# Minibinder variants against Francisella glutathione gamma-glutamylcysteinyltransferase

The target is glutathione gamma-glutamylcysteinyltransferase from Francisella.

Target sequence: MKKVIKTLIFCSLAITVINANASPNTTLPTDTNTTRLTLPKNVVGFSTPQGQELLRTAPEKYSQQYWKLAEYFTTENGISFCGPAADVMVLNALGLEPALAPAHREFTIFDQTNIFYNKDLIKDSITPARIYMHGLPLDETAEIINKQETIDAKPVAKVYHANKFKDEAQFKNTLLNSMKEGKYIIINYNRADMGASGGGHFSPLAAYNPKADMWLLMDVARYKYPPAWVKTSDLYKAIQAKDSESHKPRGVIVVSKSDG

Starting binder sequence: MDLSKLNKEEVKLLYDLSFFLYMLDEALGGDIDEAIEYLKELLEFLAEVYPDKDKVYEIYEMIIDEAEEEDIDDVVNYVRDKYLERYGKYD

Predicted structure:
Amino acid sequence: MKKVIKTLIFCSLAITVINANASPNTTLPTDTNTTRLTLPKNVVGFSTPQGQELLRTAPEKYSQQYWKLAEYFTTENGISFCGPAADVMVLNALGLEPALAPAHREFTIFDQTNIFYNKDLIKDSITPARIYMHGLPLDETAEIINKQETIDAKPVAKVYHANKFKDEAQFKNTLLNSMKEGKYIIINYNRADMGASGGGHFSPLAAYNPKADMWLLMDVARYKYPPAWVKTSDLYKAIQAKDSESHKPRGVIVVSKSDG
Amino acid sequence: MDLSKLNKEEVKLLYDLSFFLYMLDEALGGDIDEAIEYLKELLEFLAEVYPDKDKVYEIYEMIIDEAEEEDIDDVVNYVRDKYLERYGKYD
């Protein structure tokens, strides 16, 4: 009889140690796993003085979502779990509670495991096993939200594929109206089209700064990139890419509660 | 674990259930025995989703037996690789 010993992931959620005060002569050979990738030049890192100022000066009507999303900011369980991770952040930020949450005993909180305890999702083959192999397209990522069996209010996820926007102005105005209404935004975009490394990804947009015309992207691949401010034009460009599984352009999901 | 007698839907079920056990084990801090208890509580729910209810319980027992001898992540990787080898992609 053999006991299985697994690496504990639970404790890795909360704390990143940054060696910001390294001596002047220290060079860190950290291009593999202890230093995140360098952000592209066209974005502003969240923790930089400029990134902090963008949040401090963002109007409340465009930044109220940040506080709840930051409370539930999580790392994707695996490199293809960006959809589930973003869904979890938004479901918890809305104050919704899962009907079935065994890993936390009496504490009902969504996680990237319990959001799959649903008959309709399993029937549609929206399972952790599928996502681990292939990731998840935009429509199916929204389906995870729409199928949740919550205790009280129900979540509502509305999908906008990029081809539903007439132009960048309509894209921007749709997102701004959603922010003013207290709704949450998940963006599905292609990293390469923003000058970043990689392909298709999901993360929440947490705030908007009108002076810079930039959105705070809370990247759930927390081991790869920090949160960053991204121009509206770069986001609009990055949602145009076709998803190879769905054969549709990427886009956004706008999430709210139905009985609010 | 002998997959030679399982059809495509049964190997898919084996992969899905073994992955649920793996995720429960991770969420519970690597307590495989507690993870098995939670998976067992889900069996009635899972049996209603799949076409062959008796097969769900049979596949569950196969996973539990294998998890006594192997790490659950090795079981998951093996079943995934066999599925892809036979069928090309997960659908």
């Amino acid at each position: 009889m053999k006991k299985v010993i697994k690496t504990l992931i639970f404790c890795s959620l909360a704390i990143t140690v940054i060696n910001a005060n390294a001596s002047p002569n220290t060079t860190l050979p950290t291009d593999t796993n202890t230093t995140r990738l360098t952000l592209p030049k066209n974005v502003v890192g969240f923790s930089t003085p400029q990134g902090q100022e963008l949040l401090r000066t963002a109007p409340e009507k465009y930044s109220q979502q940040y506080w709840k999303l930051a409370e539930y900011f999580t790392t994707e369980n695996g490199i293809s779990f960006c959809g589930p991770a973003a869904d979890v952040m938004v479901l918890n930020a809305l104050g919704l509670e899962p009907a079935l949450a065994p890993a936390h005993r009496e504490f009902t909180i969504f996680d990237q495991t319990n959001i799959f305890y649903n008959k309709d999702l399993i029937k549609d083959s929206i399972t952790p096993a599928r996502i681990y192999m292939h990731g998840l397209p935009l429509d199916e990522t929204a389906e995870i939200i729409n199928k949740q069996e919550t205790i009280d209010a129900k979540p509502v996820a509305k999908v906008y594929h990029a081809n539903k926007f007439k132009d960048e102005a309509q894209f921007k105005n749709t997102l701004l109206n959603s922010m003013k209404e207290g709704k949450y935004i998940i963006i599905n975009y292609n990293r390469a089209d923003m000058g970043a490394s990689g392909g298709g990804h999901f993360s929440p947009l947490a705030a908007y700064n009108p002076k810079a015309d930039m959105w705070l992207l809370m990247d759930v691949a927390r081991y790869k990139y920090p949160p960053a401010w991204v121009k509206t034009s770069d986001l609009y460009k990055a949602i145009q890419a076709k998803d190879s599984e769905s054969h549709k352009p990427r886009g956004v999901i706008v999430v709210s509660k139905s009985d609010g | 674990m002998d997959l030679s007698k399982l059809n495509k839907e049964e190997v898919k079920l084996l992969y899905d259930l073994s992955f649920f056990l793996y995720m429960l084990d991770e969420a519970l801090g690597g307590d495989i025995d507690e993870a098995i208890e939670y998976l067992k509580e889900l069996l009635e729910f899972l049996a209603e989703v799949y076409p062959d209810k008796d097969k769900v319980y049979e596949i569950y027992e196969m996973i539990i037996d294998e998890a006594e001898e192997e790490d659950i992540d090795d079981v998951v990787n093996y079943v995934r690789d066999k599925y892809l080898e036979r069928y090309g992609k997960y659908d």

All structures and binding effects described here are computational predictions, not measurements.

## Design 1: M23N

M23N is predicted to diminish binding, so the starting design remains the parent. In helix 1 of the binder, M23 lies against target F81, T113 and P128. The variant cannot be placed reliably on the target, but a short, polar asparagine is probably ill suited to this largely nonpolar patch.

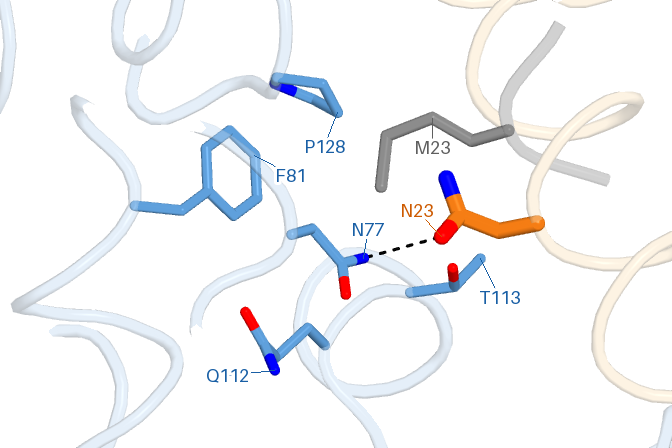
M23N beside target N77, F81, Q112, T113 and P128, with the old side chain gray, the new one orange and target residues blue. These views use one predicted model apiece and draw its polar contacts as dashes; the discussion ignores those that don't recur across predictions.

## Design 2: M23I/D73E/R80I

M23I/D73E/R80I is a poorer predicted binder and is set aside. Its binding geometry is uncertain. Branched isoleucine may lack the reach of binder M23 toward target F81, while R80I shortens a helix 4 side chain that rests on target M133. Binder D73 has no stable target contact. The individual effects cannot be separated.

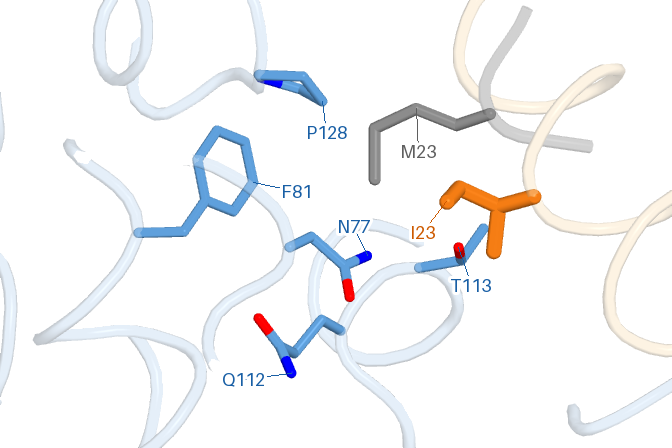
M23I with target N77, F81, Q112, T113 and P128.

## Design 3: F19Y/E26F/R80W

Predicted affinity is lower for F19Y/E26F/R80W, and the parent is retained. Binder F19 ordinarily meets target P128, A129 and Y132, while binder E26 and R80 touch target K6 and M133, respectively. An added hydroxyl at position 19 or the bulky new rings could disturb this fit, although no dependable model of the complex emerges.

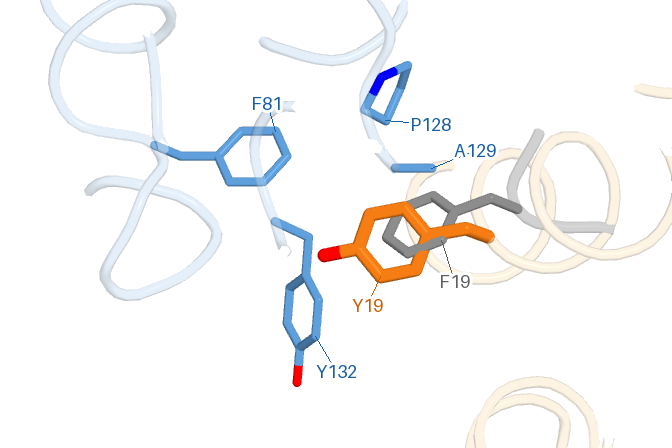
F19Y with target F81, P128, A129 and Y132.

## Design 4: F45L/E68V

F45L/E68V is a better predicted binder and becomes the parent. In helix 2, F45 lies against target N118 and K119, whereas the smaller leucine only grazes K119. In helix 3, E68V gives up a contact with target M1. The binder repositions, and its Y15 loses a hydrogen bond to the target A129 backbone. These losses do not explain the improvement.

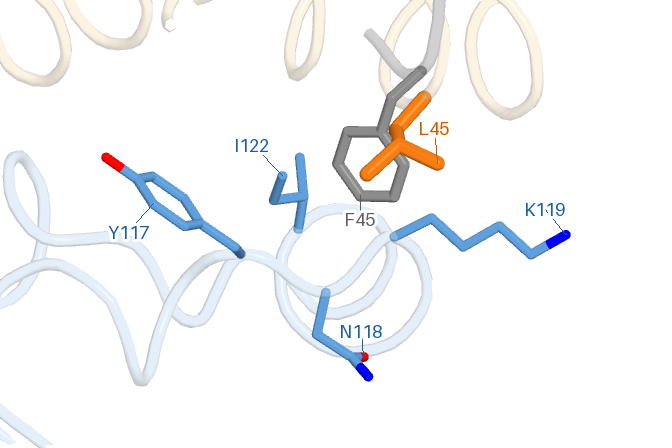
F45L with target Y117, N118, K119 and I122.

## Design 5: D16V/E48Q/V49Y

With D16V/E48Q/V49Y, predicted binding is much weaker, and the mutations are dropped. In the parent, D16 hydrogen-bonds to target T127, E48 forms a salt bridge with target K119, and V49 sits against target K119 and K123. The variant has no well-defined placement. Valine cannot make that side-chain hydrogen bond, glutamine lacks the charge, and tyrosine may crowd the lysines, so any of these changes could contribute.

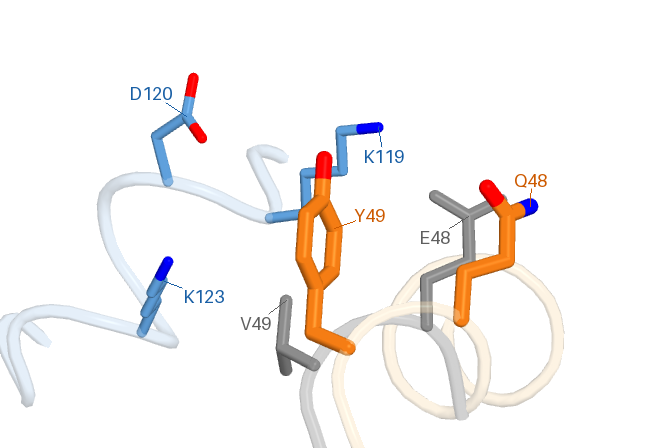
V49Y and E48Q, superimposed on the parent's pose, with target K119, D120 and K123.

## Design 6: L46V

L46V is predicted to boost binding and is carried forward. Both leucine and valine at this helix 2 position contact target I122. The binder shifts, bringing its R80 against target M133 and drawing its V49 away from target K123. The shorter side chain may keep the hydrophobic contact while letting the helices settle more favorably.

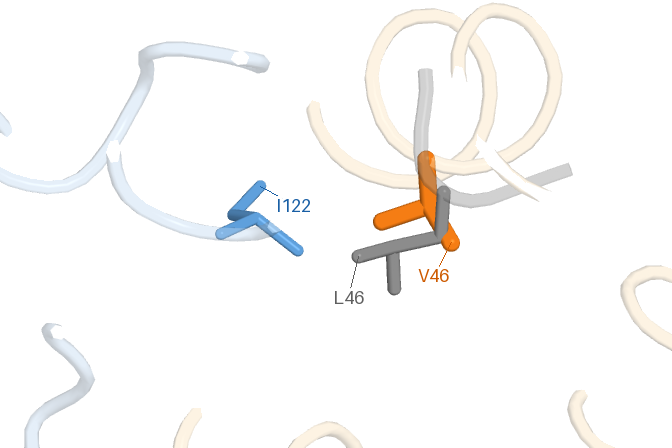
L46V beside target I122.

## Design 7: Y38V

Y38V leaves predicted affinity essentially unchanged, and the parent keeps its tyrosine. Valine preserves the contact from helix 2 to target P102, suggesting that it does not require a ring. As the binder moves, its V49 regains target K123 and its E48 loses the salt bridge to target K119, changes that may offset each other.

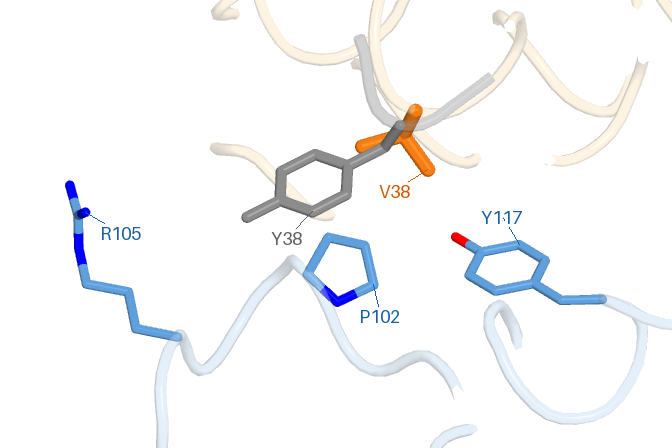
Y38V with target P102, R105 and Y117.

## Design 8: F19P

The predicted effect of F19P is strongly negative, so it is not adopted. Binder F19 spans target P128, A129 and Y132, but proline reaches only A129. Proline also lacks a backbone amide hydrogen and may distort helix 1. The shifted binder picks up some packing elsewhere but loses its K12 hydrogen bond to target S125 and its E48 salt bridge to target K119.

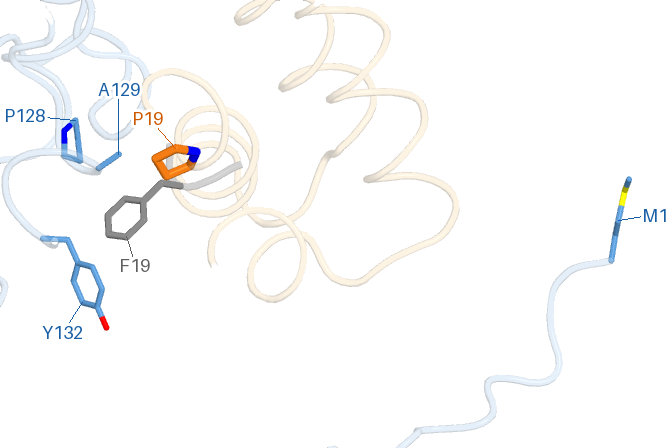
F19P with target M1, P128, A129 and Y132.

## Design 9: Y15F

Y15F gives much higher predicted affinity and becomes the parent. Tyrosine at this helix 1 position contacts only target A129, whereas phenylalanine also engages target Y132 and M133. Removing the hydroxyl plausibly lets the ring nestle against this hydrophobic surface without burying a polar group. Binder R80 also gains a hydrogen bond to target Y132, although binder K12 loses its bond to target S125.

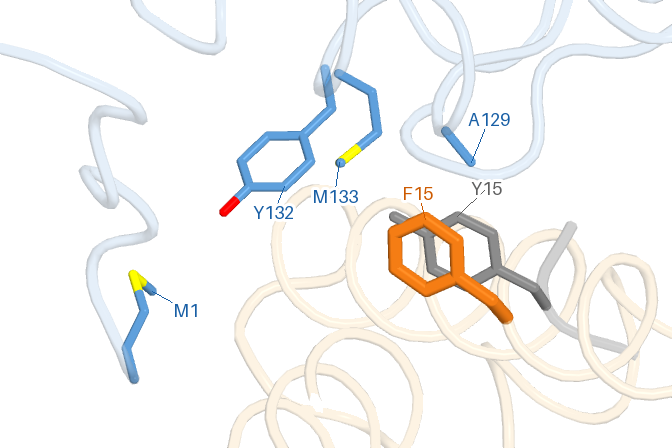
Y15F with target M1, A129, Y132 and M133.

## Design 10: D16N

D16N is a far poorer predicted binder, and the parent stands. In helix 1, aspartate rests against target A129, while the neutral asparagine contacts and hydrogen-bonds to target T127. Elsewhere, the backbone of binder Y38 loses a hydrogen bond to target Y117. That loss or the missing charge may matter, but the contacts do not readily account for so large a decline.

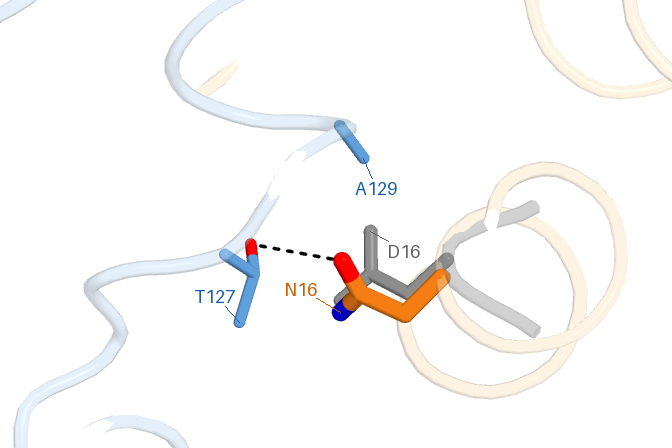
D16N with target T127 and A129.

## Design 11: F19N/Y38F/E41N

F19N/Y38F/E41N is predicted to diminish binding sharply and is discarded. Binder F19 covers target F81, P128, A129 and Y132, of which asparagine retains only A129. Binder residue 38 still touches target P102 but loses its backbone hydrogen bond to target Y117, and E41N removes a marginal contact with the same tyrosine. The binder shifts, separating its F15 from target Y132. Reduced aromatic packing is a plausible cause, consistent with F19P, though no mutation is isolated here.

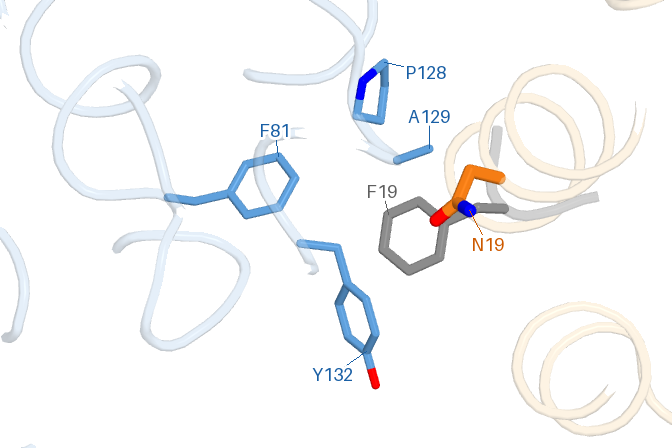
F19N with target F81, P128, A129 and Y132.

## Design 12: D16N/L42Y/D73E

Predicted binding is stronger with D16N/L42Y/D73E, which becomes the parent. In helix 2, L42 contacts only target Y117, while the larger tyrosine extends to target F116 and I122 as well. Binder N16 now touches target T127 and A129 and hydrogen-bonds to the A129 backbone. Binder position 73 still makes no lasting contact.

Because D16N alone is strongly unfavorable in the same parent, the accompanying mutations must outweigh or alter its effect. Broader packing by binder Y42 is a reasonable explanation, but L42Y is not tested apart from D73E.

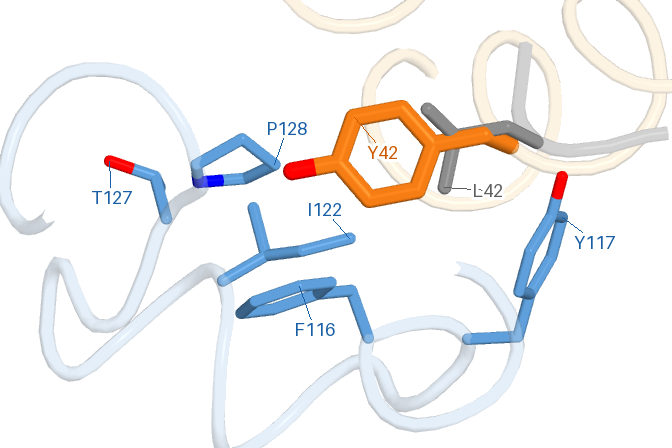
L42Y with target F116, Y117, I122, T127 and P128.

## Design 13: L28F/E41R/R80H

The predicted effect of L28F/E41R/R80H is roughly neutral, and the parent is kept. Binder L28 merely brushes target A103, whereas phenylalanine lies against both P102 and A103. Binder R41 keeps the contact with target Y117 and adds target L100. Binder H80 retains target M133 but gives up the arginine's packing and hydrogen bond with target Y132. The gains and losses may cancel.

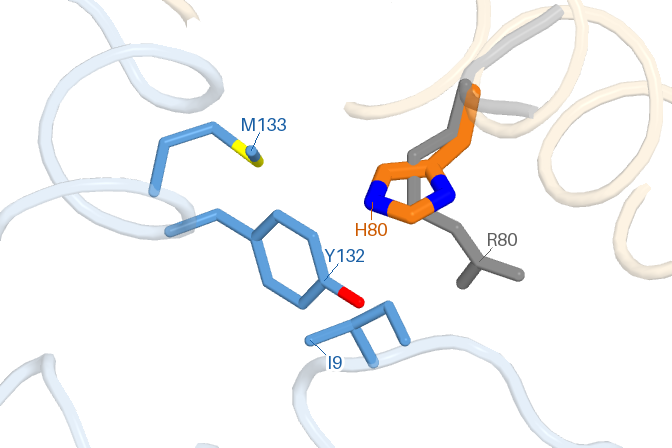
R80H with target I9, Y132 and M133, with the parent superimposed on the variant's pose.

## Design 14: M23V/E48Y

M23V/E48Y has lower predicted affinity and is not carried forward. Where binder M23 fits against target F81, T113 and P128, valine only skims target N77 and T113. Binder Y48 stays against target K119 but cannot form the salt bridge. The binder also moves, and its N16 trades the hydrogen bond to the target A129 backbone for one to target T127. Either shorter reach at position 23 or lost charge at position 48 could be responsible.

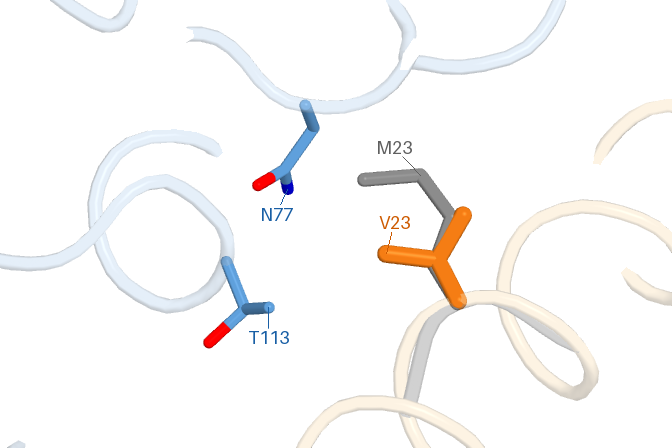
M23V with target N77 and T113, with the parent superimposed on the variant's pose.

## Overall ranking and interface preferences

Design 12 ranks highest and is a far better predicted binder than the starting design, with a confidently modelled interface. It carries Y15F/D16N/L42Y/F45L/L46V/E68V/D73E.

Final binder sequence: MDLSKLNKEEVKLLFNLSFFLYMLDEALGGDIDEAIEYLKEYLELVAEVYPDKDKVYEIYEMIIDEAVEEDIEDVVNYVRDKYLERYGKYD

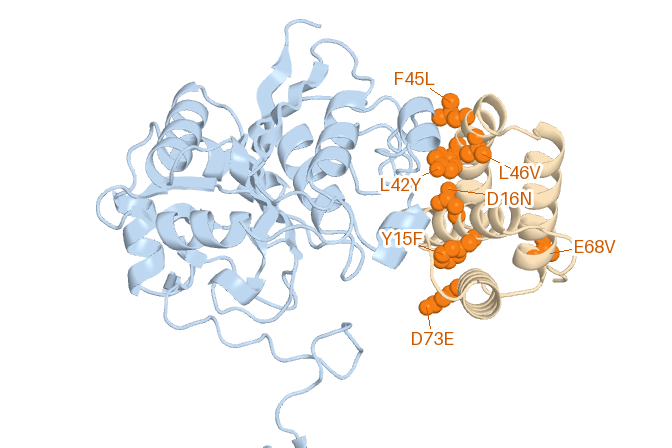
The final complex, with the target pale blue, the binder pale orange and side chains that differ from the start as orange spheres.

The predictions favor a largely hydrophobic face on binder helix 1. Phenylalanines at positions 15 and 19 together cover target F81, P128, A129, Y132 and M133, and a long, flexible methionine at 23 reaches target F81, T113 and P128. On helix 2, the preferred combination places tyrosine at 42 against target F116, Y117 and I122, compact valines at 46 and 49 near target I122, and glutamate at 48 opposite target K119. Binder R80 adds a hydrogen bond to target Y132. Support is most direct at binder positions 15, 19 and 46, where single mutations isolate the effect.

The predictions disfavor proline at binder position 19 and a ring hydroxyl at 15. Every variant that replaces binder F19, M23 or E48 ranks below its parent, although most carry other mutations too. Binder position 16 depends on context, with asparagine favored only alongside L42Y/D73E, whereas position 38 tolerates valine with little change in predicted binding.